User: The target is the Sm domain-containing protein from Candidatus Scalindua sp.

Target sequence: MIESKARDFMNEMIGKAVNVVLRNGVAYHGKLKAFDIHTNIVLEDCEEVNRGKRRKLNVVFIVGRNLEICLLDE

Starting nanobody, numbered sequentially: QVQLVESGGGLVQAGDSLRLSCAASGRTSSTGYMGWFRQALGKEREFVAVISLSSGSTYYTDSVKGRFTISRDNAKNTVYLQMNSLKPEDTAVYYCARLRGLSMDGSFREEYFAYWGQGTQVTVSS

Predicted starting complex, target first:
């Protein structure tokens, strides 16, 4: 189980491209700009993918409770 | 790129033990997860076990708990699956897989794994 080590991972990924998948199946591809201790995150230069539909967003705030997984998108 | 190479498969009898290895090469990292999926003939590929490369935390599918143990050797970039008390139902092609990320709810869906080995056959006869 990921717990107290989530902060260390997120610190390493600041400024990098990530793919964030939400519990509802929506995904965001963007650059990790910021996060907090509750794993709320801010992504920049994002593309939202929802059931194959794509749209571009400048900045997205994602509430941590909605996260399923954060993938490094290299 | 990361390349994954499985080894250690073979034919054994029910009750025997077998140890699989998965060596990673290329752009390796101490973050994310490595582990195993398996696919029996005519079945969908299923999750078996995974280990966090940073924390060492392990996760297993219910049918192998208590019989299989996943472990890692960071110096060799290698993950092992010790399979004890093997059953004919464990017969499958075993695939090593690598996930680069952080799972928030402990789910490990097949589509989250970006890198896959070619598989090693494990056959357990009765």
């Amino acid at each position: 189980m990921i717990e107290s080590k989530a902060r260390d991972f997120m610190n390493e990924m600041i400024g990098k491209a990530v793919n964030v998948v939400l519990r509802n199946g929506v995904a965001y591809h963007g650059k990790l700009k910021a996060f907090d201790i509750h794993t709320n995150i801010v992504l920049e230069d994002c593309e939202e993918v929802n059931r194959g539909k794509r749209r571009k967003l400048n900045v997205v705030f994602i509430v941590g409770r909605n996260l399923e997984i954060c993938l490094l998108d290299e | 790129q990361v390349q994954l190479v499985e080894s250690g498969g073979g034919l054994v009898q029910a009750g025997d033990s077998l140890r699989l290895s998965c060596a990673a090469s290329g752009r390796t990292s101490s973050t994310g997860y490595m582990g195993w999926f398996r696919q029996a003939l005519g079945k969908e590929r299923e999750f078996v076990a995974v280990i966090s490369l940073s924390s060492g935390s392990t996760y297993y599918t219910d049918s192998v708990k208590g019989r299989f143990t996943i472990s890692r050797d960071n110096a060799k970039n290698t993950v092992y699956l010790q399979m004890n008390s093997l059953k004919p139902e464990d017969t499958a092609v075993y695939y090593c897989a690598r996930l680069r990320g952080l799972s928030m709810d402990g789910s490990f869906r097949e589509e989250y794994f970006a890198y896959w080995g070619q598989g090693t056959q494990v056959t357990v006869s009765s």

Reply: All structures and binding changes here are computed predictions, not measurements.

User: What does L102H+S107Y do in CDR3?

Reply: The pair is predicted to be neutral and is not kept. His102 retains leucine's backbone hydrogen bond to target Cys70 and its packing on Phe9, but loses Ala6 and Met10. Tyr107 rests against target Glu68, where serine formed a hydrogen bond. New contacts from binder Tyr115 to target Glu74 may compensate.

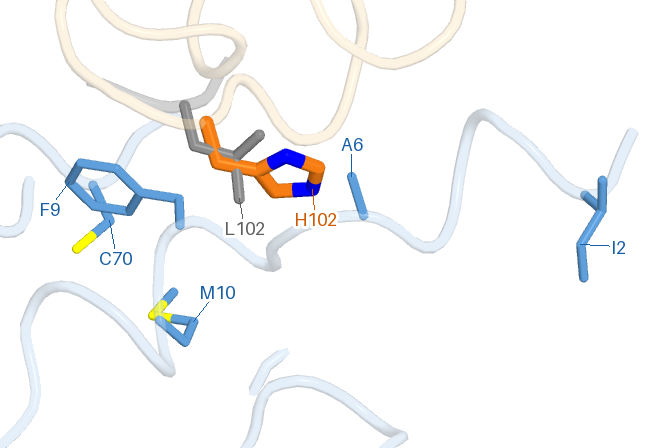
L102H near target Ala6, Phe9, Met10 and Cys70, with the old side chain gray, the new orange and the target blue. Dashes in these pictures mark polar contacts in a single prediction; a bond that most other predictions lack is treated as absent in the text.

User: And M104K, in the same loop?

Reply: It is expected to hurt. Met104 packs against target Thr39, Leu67 and Glu68, with a backbone hydrogen bond to Glu68. Lysine yields no reliable pose, perhaps because this partly nonpolar site accommodates a charge poorly.

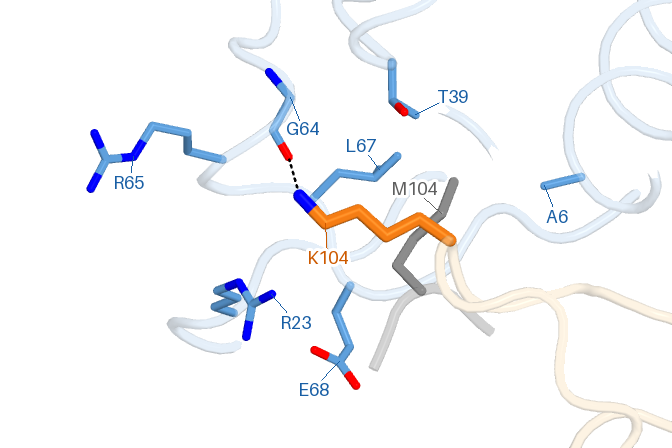
M104K beside target Thr39, Leu67 and Glu68.

User: What about S52W in CDR2?

Reply: This is predicted to be beneficial and becomes the running best. Serine made no lasting contact, whereas tryptophan lies against Lys5 and Phe9 of the target's helix, probably burying more nonpolar surface. Binder Thr31 also gains a hydrogen bond to target Glu12, though Ser107 loses its bond to Glu68.

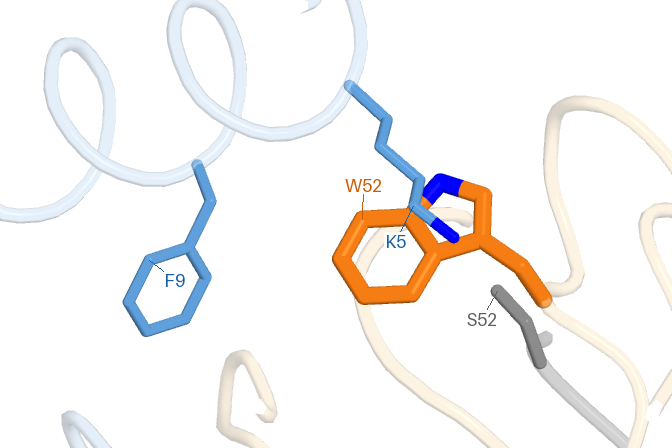
S52W with target Lys5 and Phe9.

User: How does G101R in CDR3 fare?

Reply: It is predicted to be severely damaging. Gly101 only grazes target Phe9, Cys70 and Leu71, and arginine leaves no dependable pose. The loop may run too close to the target here to fit a large side chain.

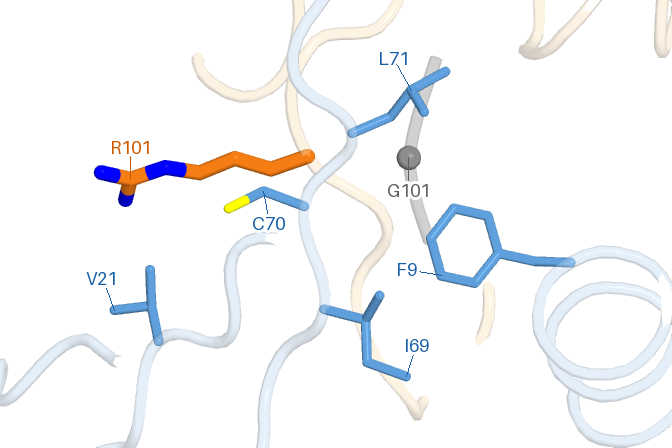
G101R among target Phe9, Cys70 and Leu71.

User: What happens with S107H?

Reply: It is expected to help, and joins Trp52 in the running best. Histidine, like serine, merely brushes target Glu68, so its own contacts do not explain the gain. Binder Asp105 no longer sits close to Glu68, which may ease repulsion between their negative charges.

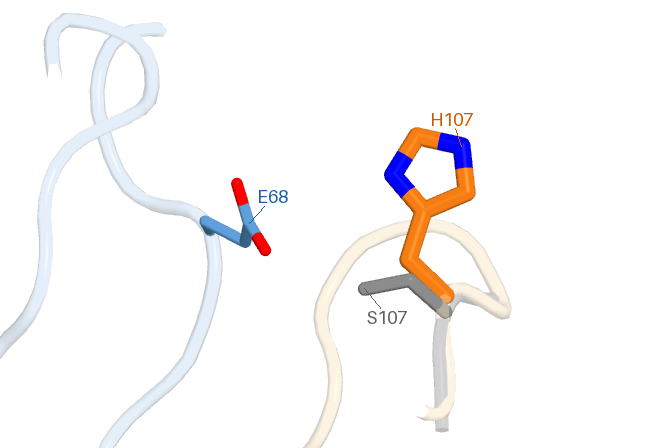
S107H next to target Glu68.

User: And L102I+D105L?

Reply: Together they are predicted to be advantageous, and both enter the running best. Ile102 preserves leucine's packing on target Lys5, Ala6 and Phe9 and the backbone bond to Cys70. Leu105 trades aspartate's salt bridge with target Arg23 for packing on Arg23 and Glu68, plus a backbone hydrogen bond to Glu68. Binder Arg100 switches its salt bridge from target Glu74 to Glu12. This round cannot separate the two contributions.

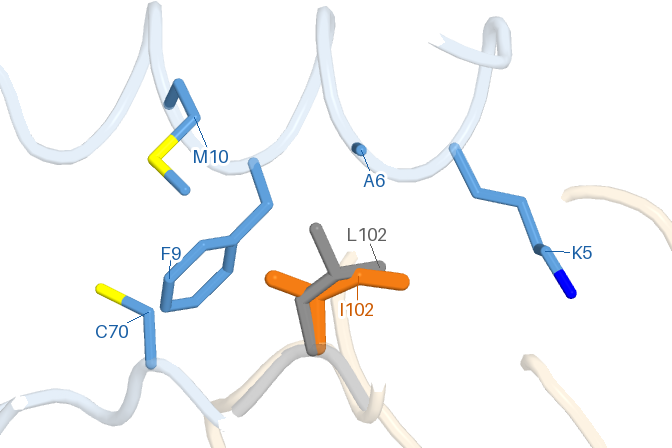
L102I against target Lys5, Ala6, Phe9 and Cys70.

User: What about I102V+Y112A, both in CDR3?

Reply: The pair is expected to hurt badly, and no trustworthy pose emerges. Valine offers less bulk to the target's helix, while alanine removes the tyrosine hydroxyl that bonds to target Glu68 and the ring that covers Ile69. Either loss could matter.

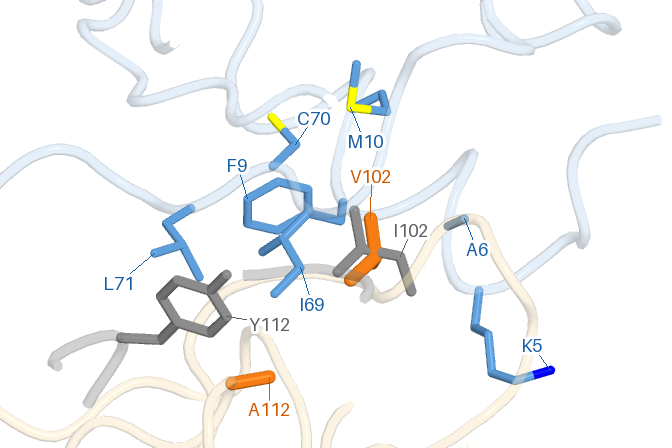
I102V+Y112A with target Ala6, Phe9, Ile69 and Leu71.

User: How does L105R compare?

Reply: It is predicted to be tolerated, without displacing leucine. Arginine still packs on target Arg23 and Glu68, but brings a like charge near Arg23 and lacks the backbone bond. Binder His107 gains a hydrogen bond to Glu68, while Arg109 loses its salt bridge and Tyr112 its hydrogen bond there.

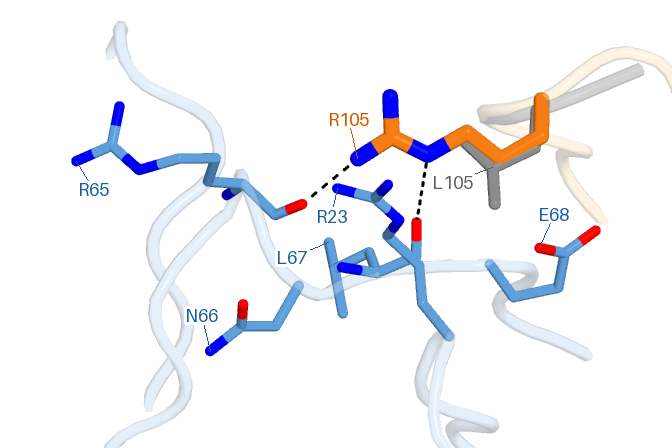
L105R beside target Arg23 and Glu68.

User: And R100Y+I102F in CDR3?

Reply: This combination is predicted to be deleterious. Tyr100 keeps the packing and backbone bond with target Leu72, but gives up arginine's salt bridge to Glu12, along with its unfavorable closeness to Lys16. Phe102 touches the same residues as isoleucine. The missing salt bridge or the bulkier ring could be responsible.

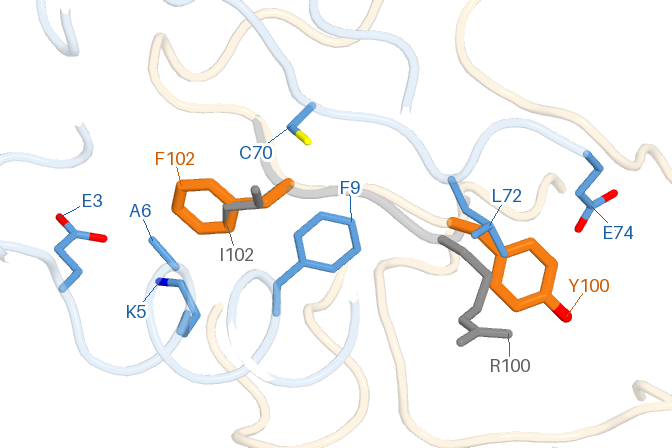
R100Y+I102F with target Ala6, Phe9, Cys70 and Leu72.

User: What does T31P+Y112I do?

Reply: It is expected to hurt considerably. In CDR1, Pro31 packs on target Phe9 and Glu12 but cannot donate threonine's hydrogen bond to Glu12. Ile112 still meets target Ile69, without tyrosine's bond to Glu68. Binder Leu99 also leaves Ile69, so several losses may add up.

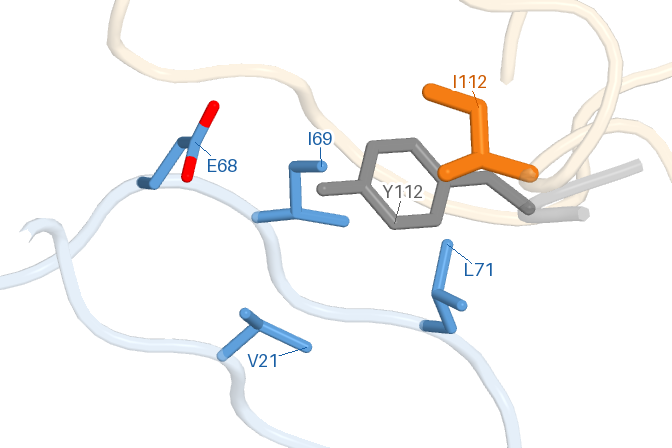
Y112I near target Glu68, Ile69 and Leu71.

User: What about L105Y?

Reply: A neutral effect is predicted, so leucine stays. Tyrosine packs on target Arg23 and hydrogen-bonds to the backbone of Arg65, replacing leucine's contacts with Glu68. Binder His107 again gains a bond to Glu68 as Arg109 and Tyr112 lose theirs. Position 105 seems to accept varied large side chains.

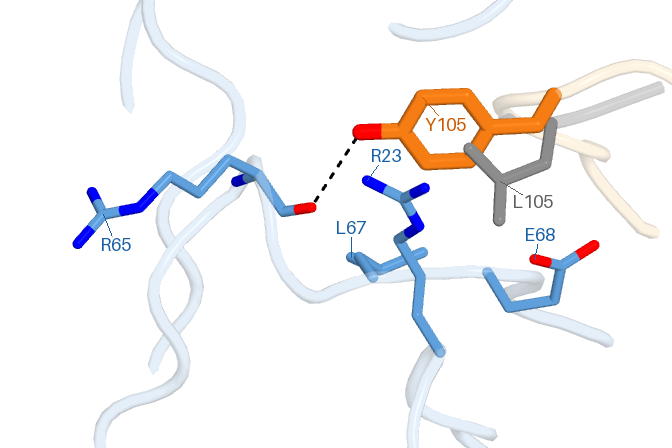
L105Y with target Arg23, Arg65 and Glu68.

User: And G101Y+I102L?

Reply: These are predicted to be highly damaging, with no credible pose. Leucine at 102 reached the target's helix in earlier designs, so suspicion falls on the tyrosine, which may crowd target Cys70 and Leu71.

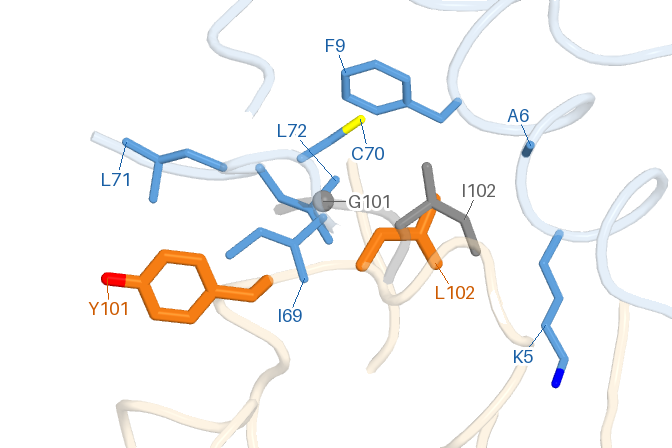
G101Y+I102L among target Phe9, Cys70 and Leu71.

User: How does G101F fare alone?

Reply: It is predicted to be strongly deleterious, again without a reliable pose. Charged, polar and nonpolar replacements have all fared similarly, suggesting that this position needs glycine's small size or backbone flexibility.

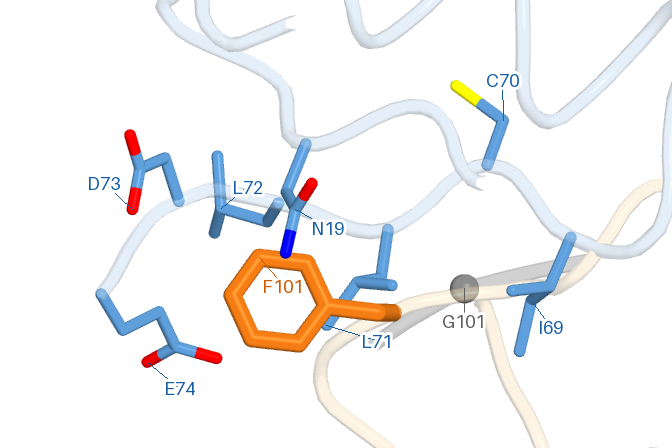
G101F laid onto the running best's pose, near target Cys70, Leu71 and Leu72.

User: What about S57T in CDR2?

Reply: It is expected to make no real difference and is left out. Both residues only skim target Lys5, so the added methyl apparently finds little to cover. Binder Leu105 loses its backbone bond to target Glu68 without evident cost.

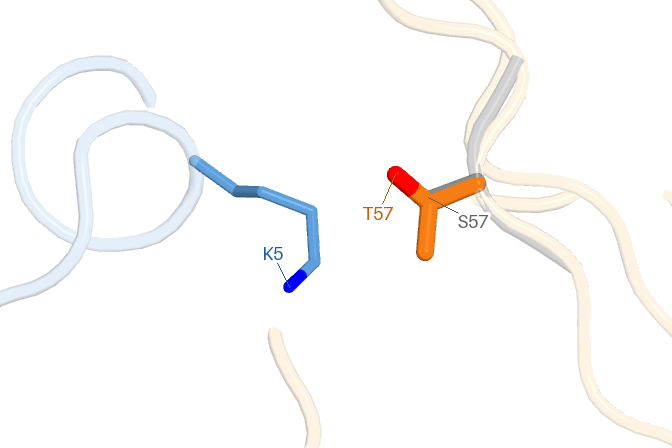
S57T beside target Lys5.

User: And Y112G?

Reply: This is expected to hurt greatly, leaving no dependable pose. Glycine removes both the hydrogen bond to target Glu68 and the packing on Ile69, and may also loosen CDR3.

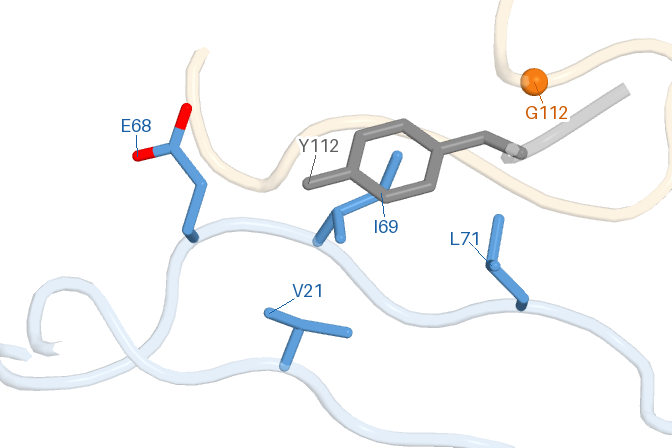
Y112G near target Glu68 and Ile69.

User: What does L99G do at the base of CDR3?

Reply: It is predicted to be very damaging. Leu99 rests on target Ile69, and with glycine the complex cannot be placed reliably. The leucine probably supplies hydrophobic contact and supports the loop.

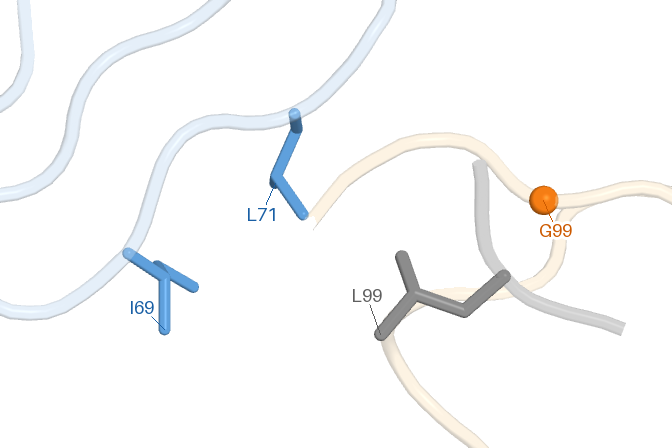
L99G with target Ile69 and Leu71.

User: How about Y112S?

Reply: The substitution is predicted to be deleterious, though less so than glycine. Serine makes only glancing contact with target Ile69 and Leu71, and the hydrogen bond to Glu68 disappears. A hydroxyl evidently needs tyrosine's reach here.

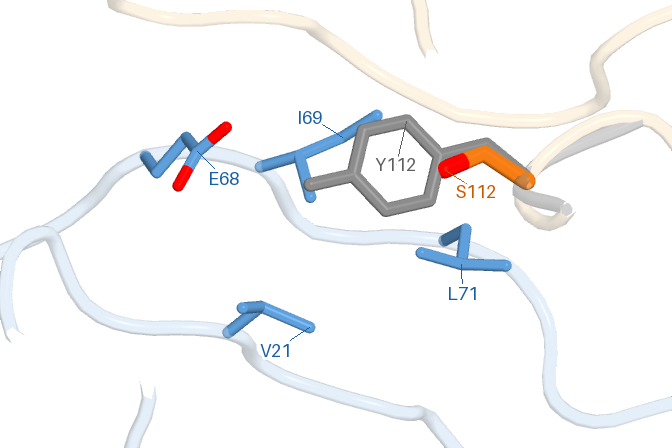
Y112S near target Glu68, Ile69 and Leu71.

User: And S103Y in CDR3?

Reply: It is expected to hurt substantially. Serine lightly touches target Glu68 and Ile69; tyrosine packs on Ile69, but binder Leu105 stops packing on Glu68. The contacts hardly explain so large a drop, though the ring may strain the loop.

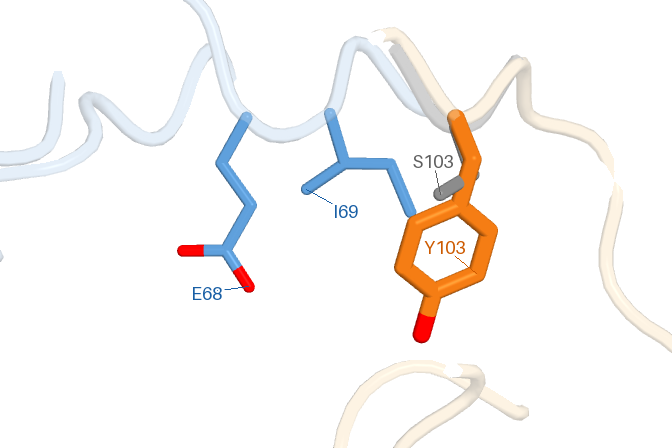
S103Y beside target Glu68 and Ile69.

User: What about S103T+L105D?

Reply: The pair is predicted to be strongly damaging. Thr103 adds packing on target Ile69 and a hydrogen bond to the Glu68 backbone. Asp105 regains its salt bridge with target Arg23, but loses leucine's packing and backbone bond and puts negative charge near Glu68. That repulsion, crowding at 103, or both may outweigh the gains.

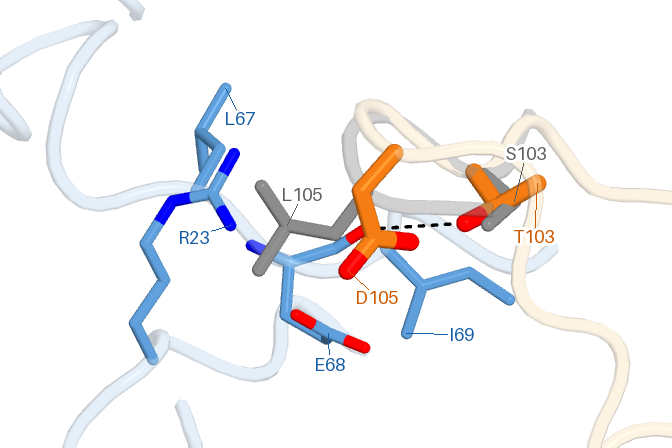
S103T+L105D with target Arg23, Glu68 and Ile69.

User: Which design is best overall, and what does this target want?

Reply: The best carries S52W+L102I+D105L+S107H and is predicted to bind far better than the start, with a confidently modelled interface.

Its sequence: QVQLVESGGGLVQAGDSLRLSCAASGRTSSTGYMGWFRQALGKEREFVAVIWLSSGSTYYTDSVKGRFTISRDNAKNTVYLQMNSLKPEDTAVYYCARLRGISMLGHFREEYFAYWGQGTQVTVSS

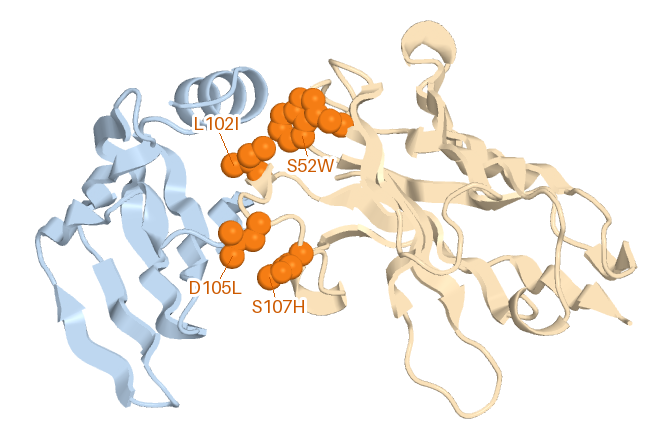
The final complex, with the target pale blue, the binder pale orange and the substituted side chains as orange spheres.

The predictions favor a CDR3 that follows the target's strand, with backbone hydrogen bonds from binder Arg100 to Leu72, Ile102 to Cys70, and Met104 and Leu105 to Glu68. Against the target's helix, they favor a large aromatic at binder position 52 and an aliphatic side chain at 102, covering Lys5 and Phe9. Target Ile69 is best served by binder Leu99 and Tyr112, whose hydroxyl also reaches Glu68, and the site by target Thr39 and Leu67 suits methionine at 104.

Polar partners complete the modelled interface: binder Thr31 and Arg100 for target Glu12, and Arg109 for Glu68. Histidine is favored over serine at binder position 107, while 105 accepts leucine, arginine or tyrosine.

The predictions argue against bulk at binder positions 101 and 103, lysine at 104, shrinking Leu99 or Tyr112 and, less certainly, an acidic side chain at 105 beside target Glu68.